Scientist: The target is a carboxypeptidase regulatory-like domain-containing protein from Cytophagales, possibly just one domain of it. The binder is an 84-residue minibinder.

Target: MRGFAILLLVLNFSCVATQPQQGIKGQVFWISGNQLPGPDAVKSAHYGVQREVHIYELTTLQDVTMSSDGFFTDIKTRHITTITTKADGSFMIKLPSGDYSVFVKEAAGLYANLFNKNNAINPVAVKDGQYTWLPISIDYEAAY

Starting binder: QFESEEEMLEQAKDFKFFKKNMSKRLKKLAKEGNLEEMEKLQNFMKRQEARQMHRVREYLEEKKEYYGPEEAEELLEELMKLLQ

A model of the two together, with the target as the first chain:
Amino acid sequence: MRGFAILLLVLNFSCVATQPQQGIKGQVFWISGNQLPGPDAVKSAHYGVQREVHIYELTTLQDVTMSSDGFFTDIKTRHITTITTKADGSFMIKLPSGDYSVFVKEAAGLYANLFNKNNAINPVAVKDGQYTWLPISIDYEAAY
Amino acid sequence: QFESEEEMLEQAKDFKFFKKNMSKRLKKLAKEGNLEEMEKLQNFMKRQEARQMHRVREYLEEKKEYYGPEEAEELLEELMKLLQ
Repeated sequence: MRGFAILLLVLNFSCVATQPQQGIKGQVFWISGNQLPGPDAVKSAHYGVQREVHIYELTTLQDVTMSSDGFFTDIKTRHITTITTKADGSFMIKLPSGDYSVFVKEAAGLYANLFNKNNAINPVAVKDGQYTWLPISIDYEAAY
Repeated sequence: QFESEEEMLEQAKDFKFFKKNMSKRLKKLAKEGNLEEMEKLQNFMKRQEARQMHRVREYLEEKKEYYGPEEAEELLEELMKLLQ
């Protein structure tokens, strides 16, 4: 009975929870130059690029200082994590379900360029058991 | 890239609302006489509007088999109104 009870206790601990398969999968792209077809498009660029991705709790314009050219400082919401993408800009991060804001570190600061009707900055929702796809464009040197 | 027509329309509506907020910020900068920051914000907004239109055109081109030329033109016209 002692050896059987020890085996049962080990079996109870063998149910170590794996993290759920959920979070954000994405890719960071560098975009520059004229993106319209034509002779000026020869100098344009659009490629995956290695960057630091900074993930915060859902952040609105009221929670930050925004520069006139789309860079952010003084973010009052909680920083969750920072990850560095692969060389092609791809990344994956496991996260609890919830709402997040995603920034990319640039020389001039944290960059983001999408806003929803509630003034949330690069908002992304993580749902139970899913990865949300998030393409990110670093485009402050692009013309469209 | 947009994943769906619904995403495309939702982001156009979101951008219109963001433009309203930035118009208020532009008026504040003008009142303060901060012309350099006004120009930066105007250029940022022009680029973001142009980006939205570029993404719309790419989506419609990618989905040509689903959209006839008249349907694509109607959707573009609707999106341009939302971006106004």

What is the site like?

Colleague: It is largely loops, including target N113 to N119, with L61 on a helix and M66 on a strand. Structures and outcomes here are all computed predictions, not measurements.

Scientist: Each mutant builds on the incumbent, the best design so far. What does L29->F do in the binder's first helix?

Colleague: Predicted binding is essentially unchanged. Either side chain only grazes target S68, and the starting design stays.

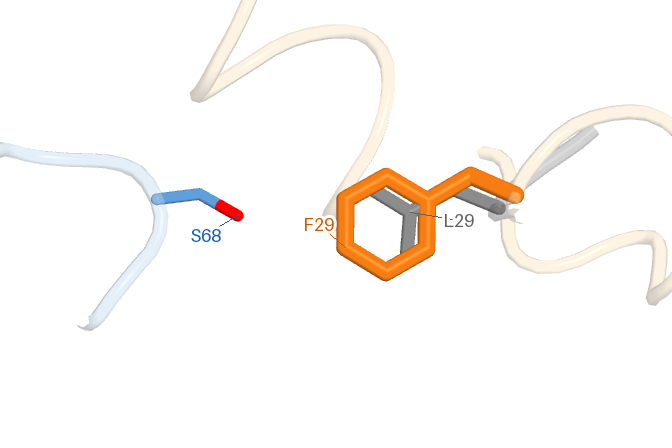
L29->F near target S68, with the old side chain gray, the new one orange and target residues blue. Throughout, dashed lines are the polar contacts of just the one model drawn; the text follows the consensus of the predictions, so the two can differ.

Scientist: And F17->G with R47->L, in the first and second helices?

Colleague: That is a better predicted binder and becomes the incumbent. Position 17 mostly leaves target K117, while 47 gives up target D139, Y140 and Y144. The pose shifts away from target S68, and binder F18 and N21 settle against target N119. The reseating may explain the gain, but neither swap is isolated.

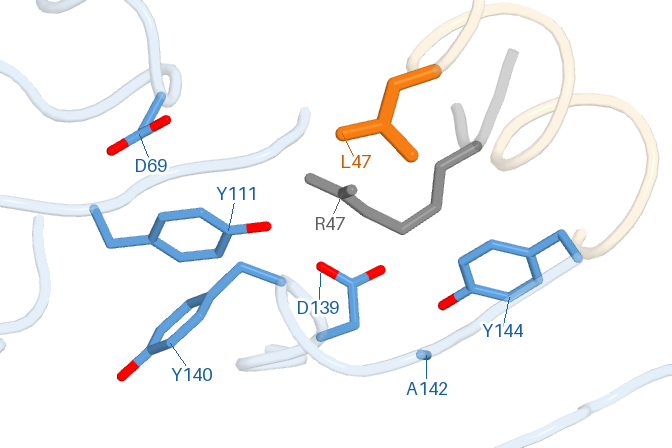
R47->L with target D139, Y140 and Y144.

Scientist: What about L47->K?

Colleague: It is predicted to strengthen binding and is kept. Leucine has no lasting contact, whereas lysine lies against target D69, plausibly favored by the opposite charge. Binder Q48 also gains a hydrogen bond to the target's N113 backbone.

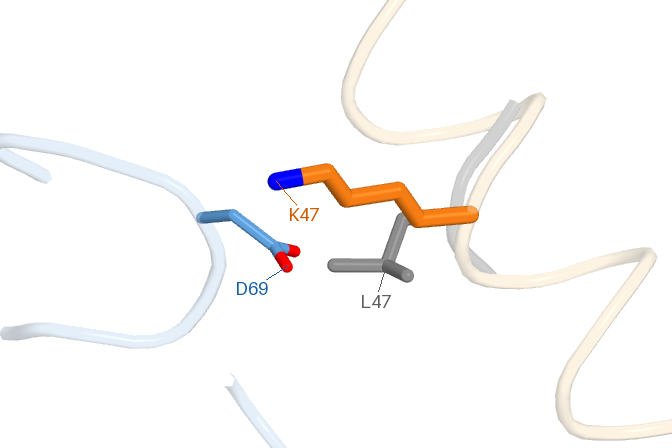
L47->K beside target D69.

Scientist: E3->D, in the binder's opening loop?

Colleague: The prediction is level, so the incumbent stays. A faint contact with target W133 disappears, as does that Q48 hydrogen bond, suggesting neither is essential.

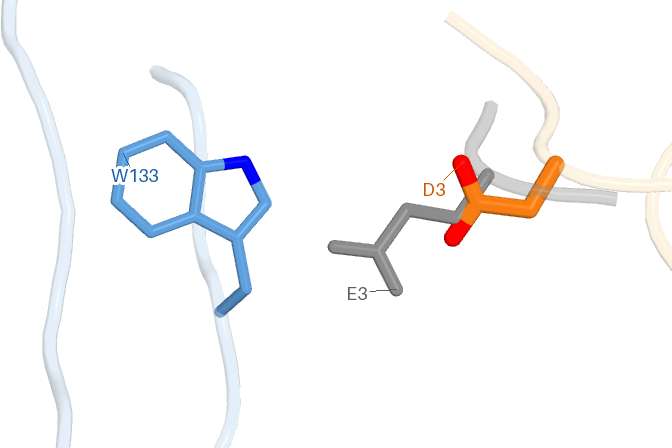
E3->D near target W133.

Scientist: D14->N, F18->L and R25->K, all in the first helix?

Colleague: Predicted binding is much weaker. Binder F18 spans target L61, F115 and N119, but leucine reaches only F115. N14 adds a hydrogen bond to the target's K117 backbone, and position 25 loses a marginal touch on target L61. Reduced packing at 18 is one possible cause.

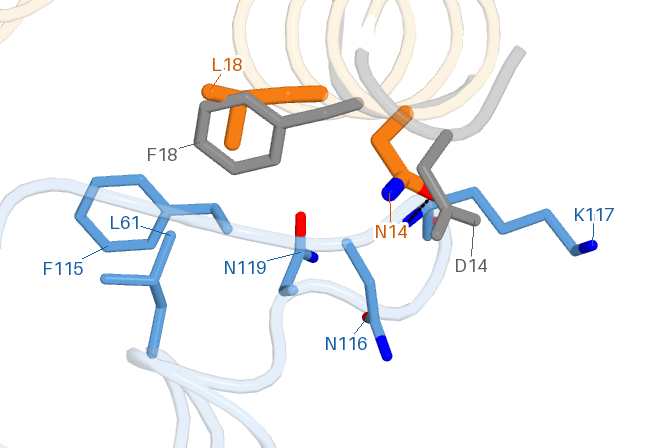
F18->L and D14->N around target L61, F115 and N116.

Scientist: Q1->R, D14->H and F18->M?

Colleague: This mutant is far inferior by the score. Methionine also retains only target F115, and binder N21 lets go of target N119. H14 still rests on target N116, while position 1 trades a slight contact with target P135 for one with H46.

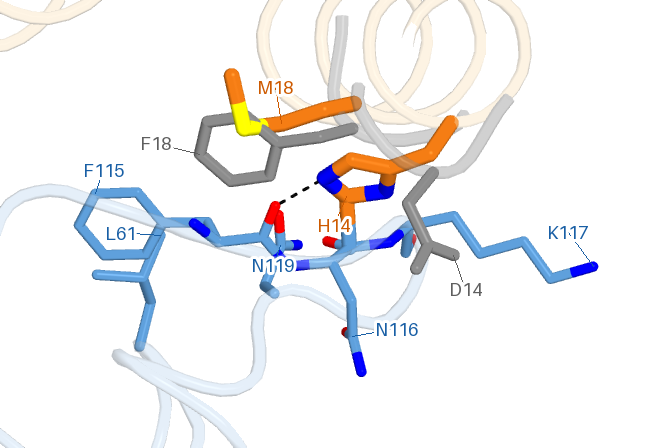
F18->M and D14->H around target F115, N116 and N119.

Scientist: In the second helix, K47->Q, Q48->H and E58->A?

Colleague: Together they are predicted to destabilize the complex greatly. Position 47 loses its charge and its contact with target D69. H48 merely brushes target N113 and F115, where glutamine bonds and packs. Position 58 has little contact to lose, so I suspect the other swaps.

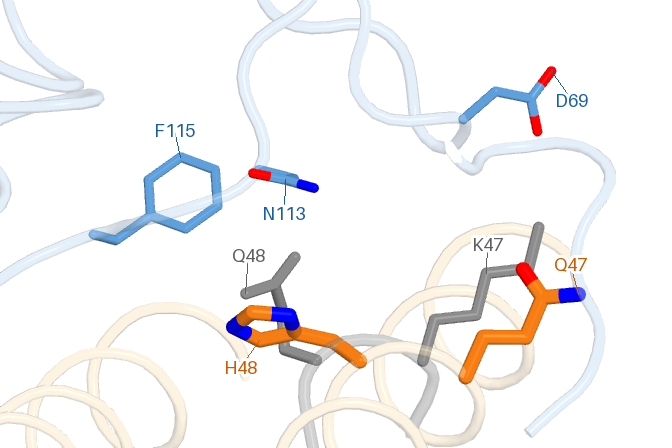
K47->Q and Q48->H with target D69, N113 and F115.

Scientist: What does F18->L do alone?

Colleague: It is a poorer predicted binder. Contacts with target L61 and N119 go, along with binder R55's hydrogen bond to the target's N113 backbone. The broad ring apparently bridges a surface that leucine cannot. The drop is smaller than with D14->N and R25->K included, so those probably add a cost.

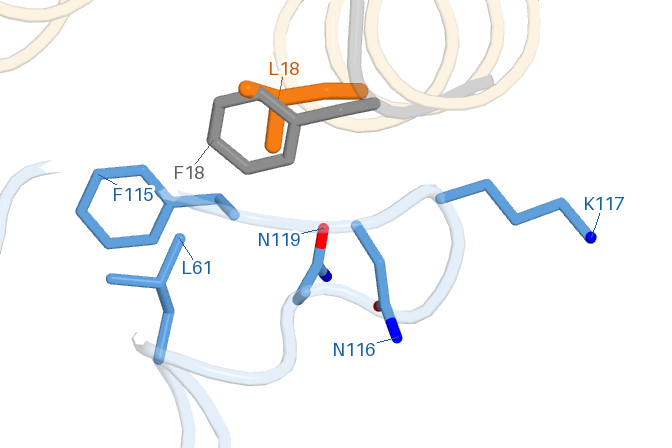
F18->L among target L61, F115 and N119.

Scientist: F44->L, K47->L and Q48->N?

Colleague: They are predicted to weaken binding sharply. L44 keeps target M66 and F115 and gains L61, but both 44 and 47 leave target D69. The shorter N48 misses the target's N113 backbone. Binder N21 and R51 also lose hydrogen bonds to target N119 and Y111, respectively, so the blame is hard to place.

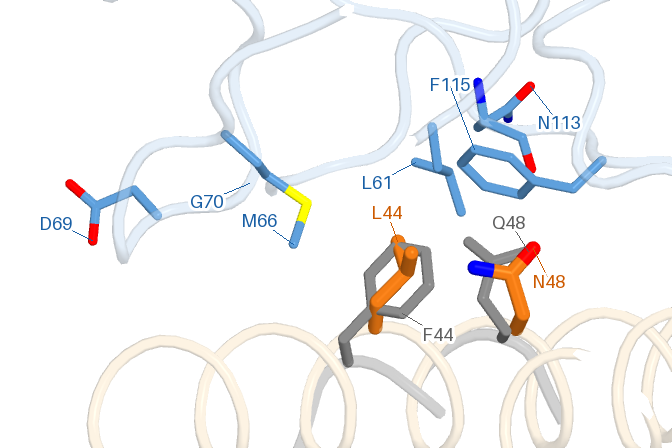
F44->L and Q48->N with target M66, D69, N113 and F115.

Scientist: N21->L, back in the first helix?

Colleague: Predicted binding becomes far weaker. Asparagine hydrogen-bonds to target N119 and the K117 backbone. Leucine sits against target N118 and N119 but its side chain can form neither bond, and binder Q48 and R55 lose theirs to target N113. A new salt bridge from binder D14 to target K117 doesn't compensate. This spot seems to need a polar partner.

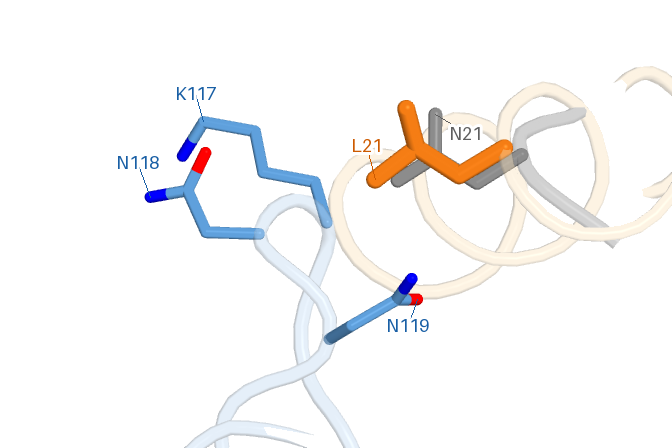
N21->L beside target K117, N118 and N119.

Scientist: E3->Y, F18->N and N21->Q?

Colleague: The result is a much poorer predicted binder. N18 hydrogen-bonds to target N119 and the N116 backbone but abandons L61 and F115. Q21 keeps the bond to target K117 but not to N119, and Y3 finds no stable partner. The new polar contacts seem an inadequate substitute for aromatic packing.

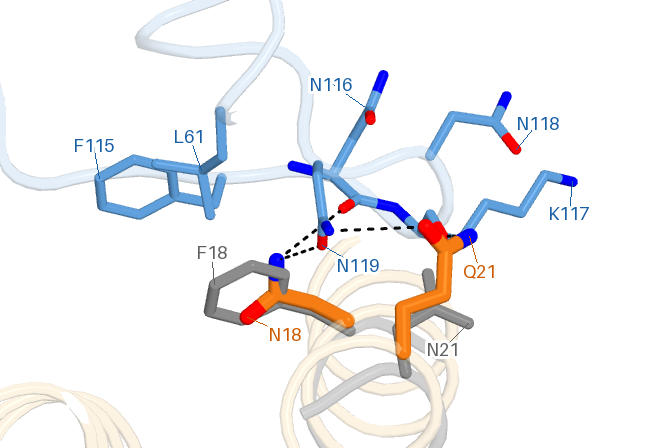
F18->N and N21->Q with target L61, F115, K117 and N119.

Scientist: R57->M, in the second helix?

Colleague: Predicted binding holds about steady, and the incumbent remains. Only a glancing contact with target L36 is lost.

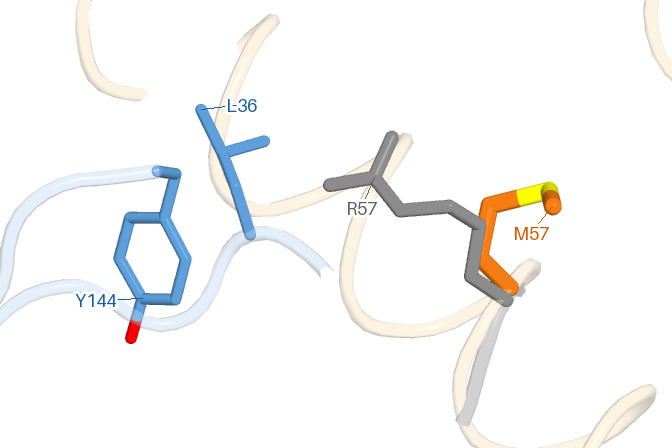
R57->M near target L36 and Y144.

Scientist: E3->I, L26->I and E74->K?

Colleague: This combination is superior by the score and takes over. I3 nestles against target P135, a natural nonpolar pairing. Binder Q1 gains packing and a backbone hydrogen bond with target W133, and binder R55 bonds further to target N113. Positions 26 and 74 make no steady target contact, though indirect contributions remain possible.

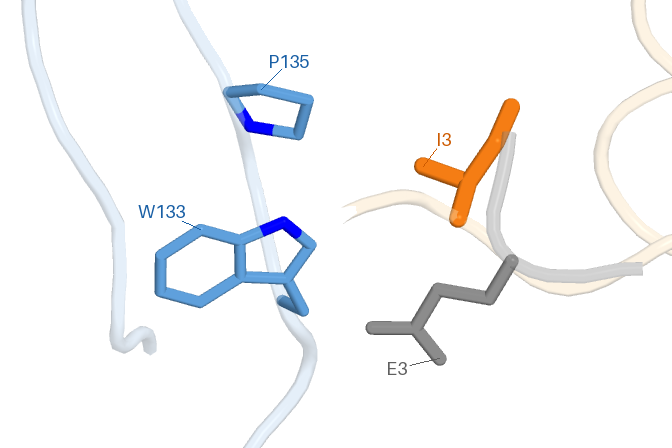
E3->I beside target W133 and P135.

Scientist: G17->S with Q48->F?

Colleague: Predicted binding is weaker. S17 leans on target K117, and F48 still meets target F115, but its ring cannot hydrogen-bond to target N113. Binder R51 and R55 also lose contacts with N113, so disruption around that residue may be the cost.

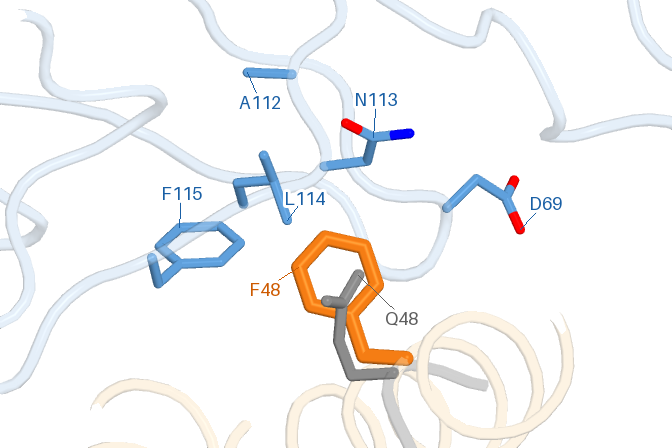
Q48->F with target N113 and F115.

Scientist: Q11->L, D14->N and R51->M?

Colleague: That mutant is inferior by the score. Binder R51 forms salt bridges with target D69 and D139 and a hydrogen bond with Y111. Neutral methionine keeps only packing, which plausibly suits this acidic patch less well. L11 also leaves target L114, while N14 adds a backbone bond to target K117.

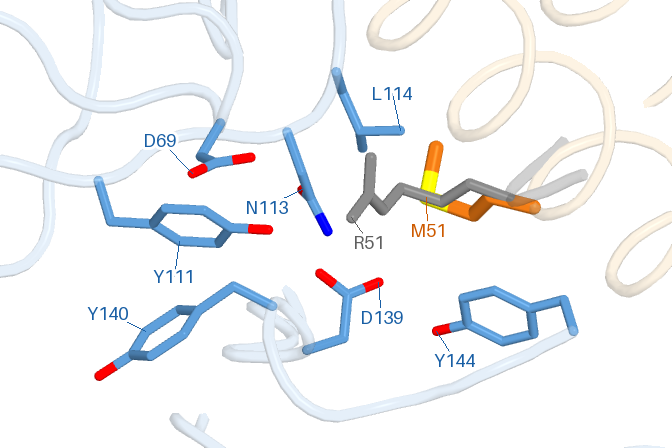
R51->M with target D69, Y111, D139 and Y144.

Scientist: Q11->R, L60->T and L82->I?

Colleague: They are predicted to stabilize the complex and are carried forward. R11 lies on target L114 as glutamine does, and positions 60 and 82 have no persistent target contact. Binder K40 picks up target S68, while binder R55 leaves target L114. These contacts don't clearly explain the gain.

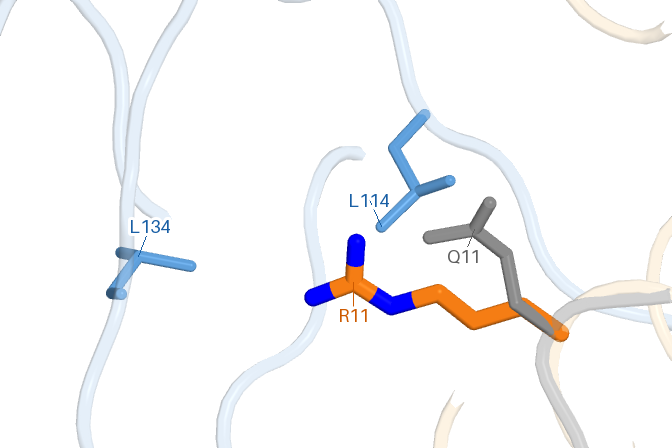
Q11->R near target L114 and L134.

Scientist: Which design is best overall?

Colleague: That last one, a far better predicted binder than the start, with a confidently modelled interface. It carries E3->I, Q11->R, F17->G, L26->I, R47->K, L60->T, E74->K and L82->I.

Final binder: QFISEEEMLERAKDFKGFKKNMSKRIKKLAKEGNLEEMEKLQNFMKKQEARQMHRVREYTEEKKEYYGPEEAEKLLEELMKILQ

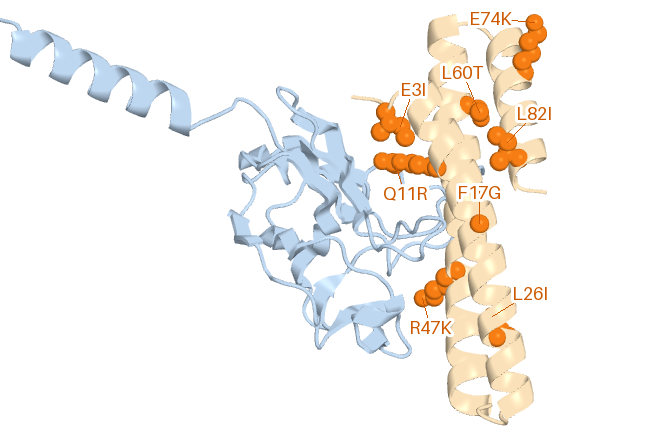
The final complex, target pale blue and binder pale orange, with side chains that differ from the start as orange spheres.

Scientist: So what does this target want?

Colleague: The predictions favor an aromatic ring at binder 18, spanning target L61, F115 and N119, and a small amide at binder 21, bonding to target K117 and N119. Lysine beats leucine at binder 47, although its contact with target D69 doesn't persist in the final model.

Less directly, they favor binder F44 against target M66 and F115, Q48 beside target F115, R51 at target D139 and Y111, R55 at target N113, and nonpolar I3 on target P135. They argue against shrinking binder F18 or putting nonpolar side chains in place of binder N21, Q48 or R51, with the last two supported only by combined swaps. The peripheral swaps at binder 29 and 57 make little predicted difference.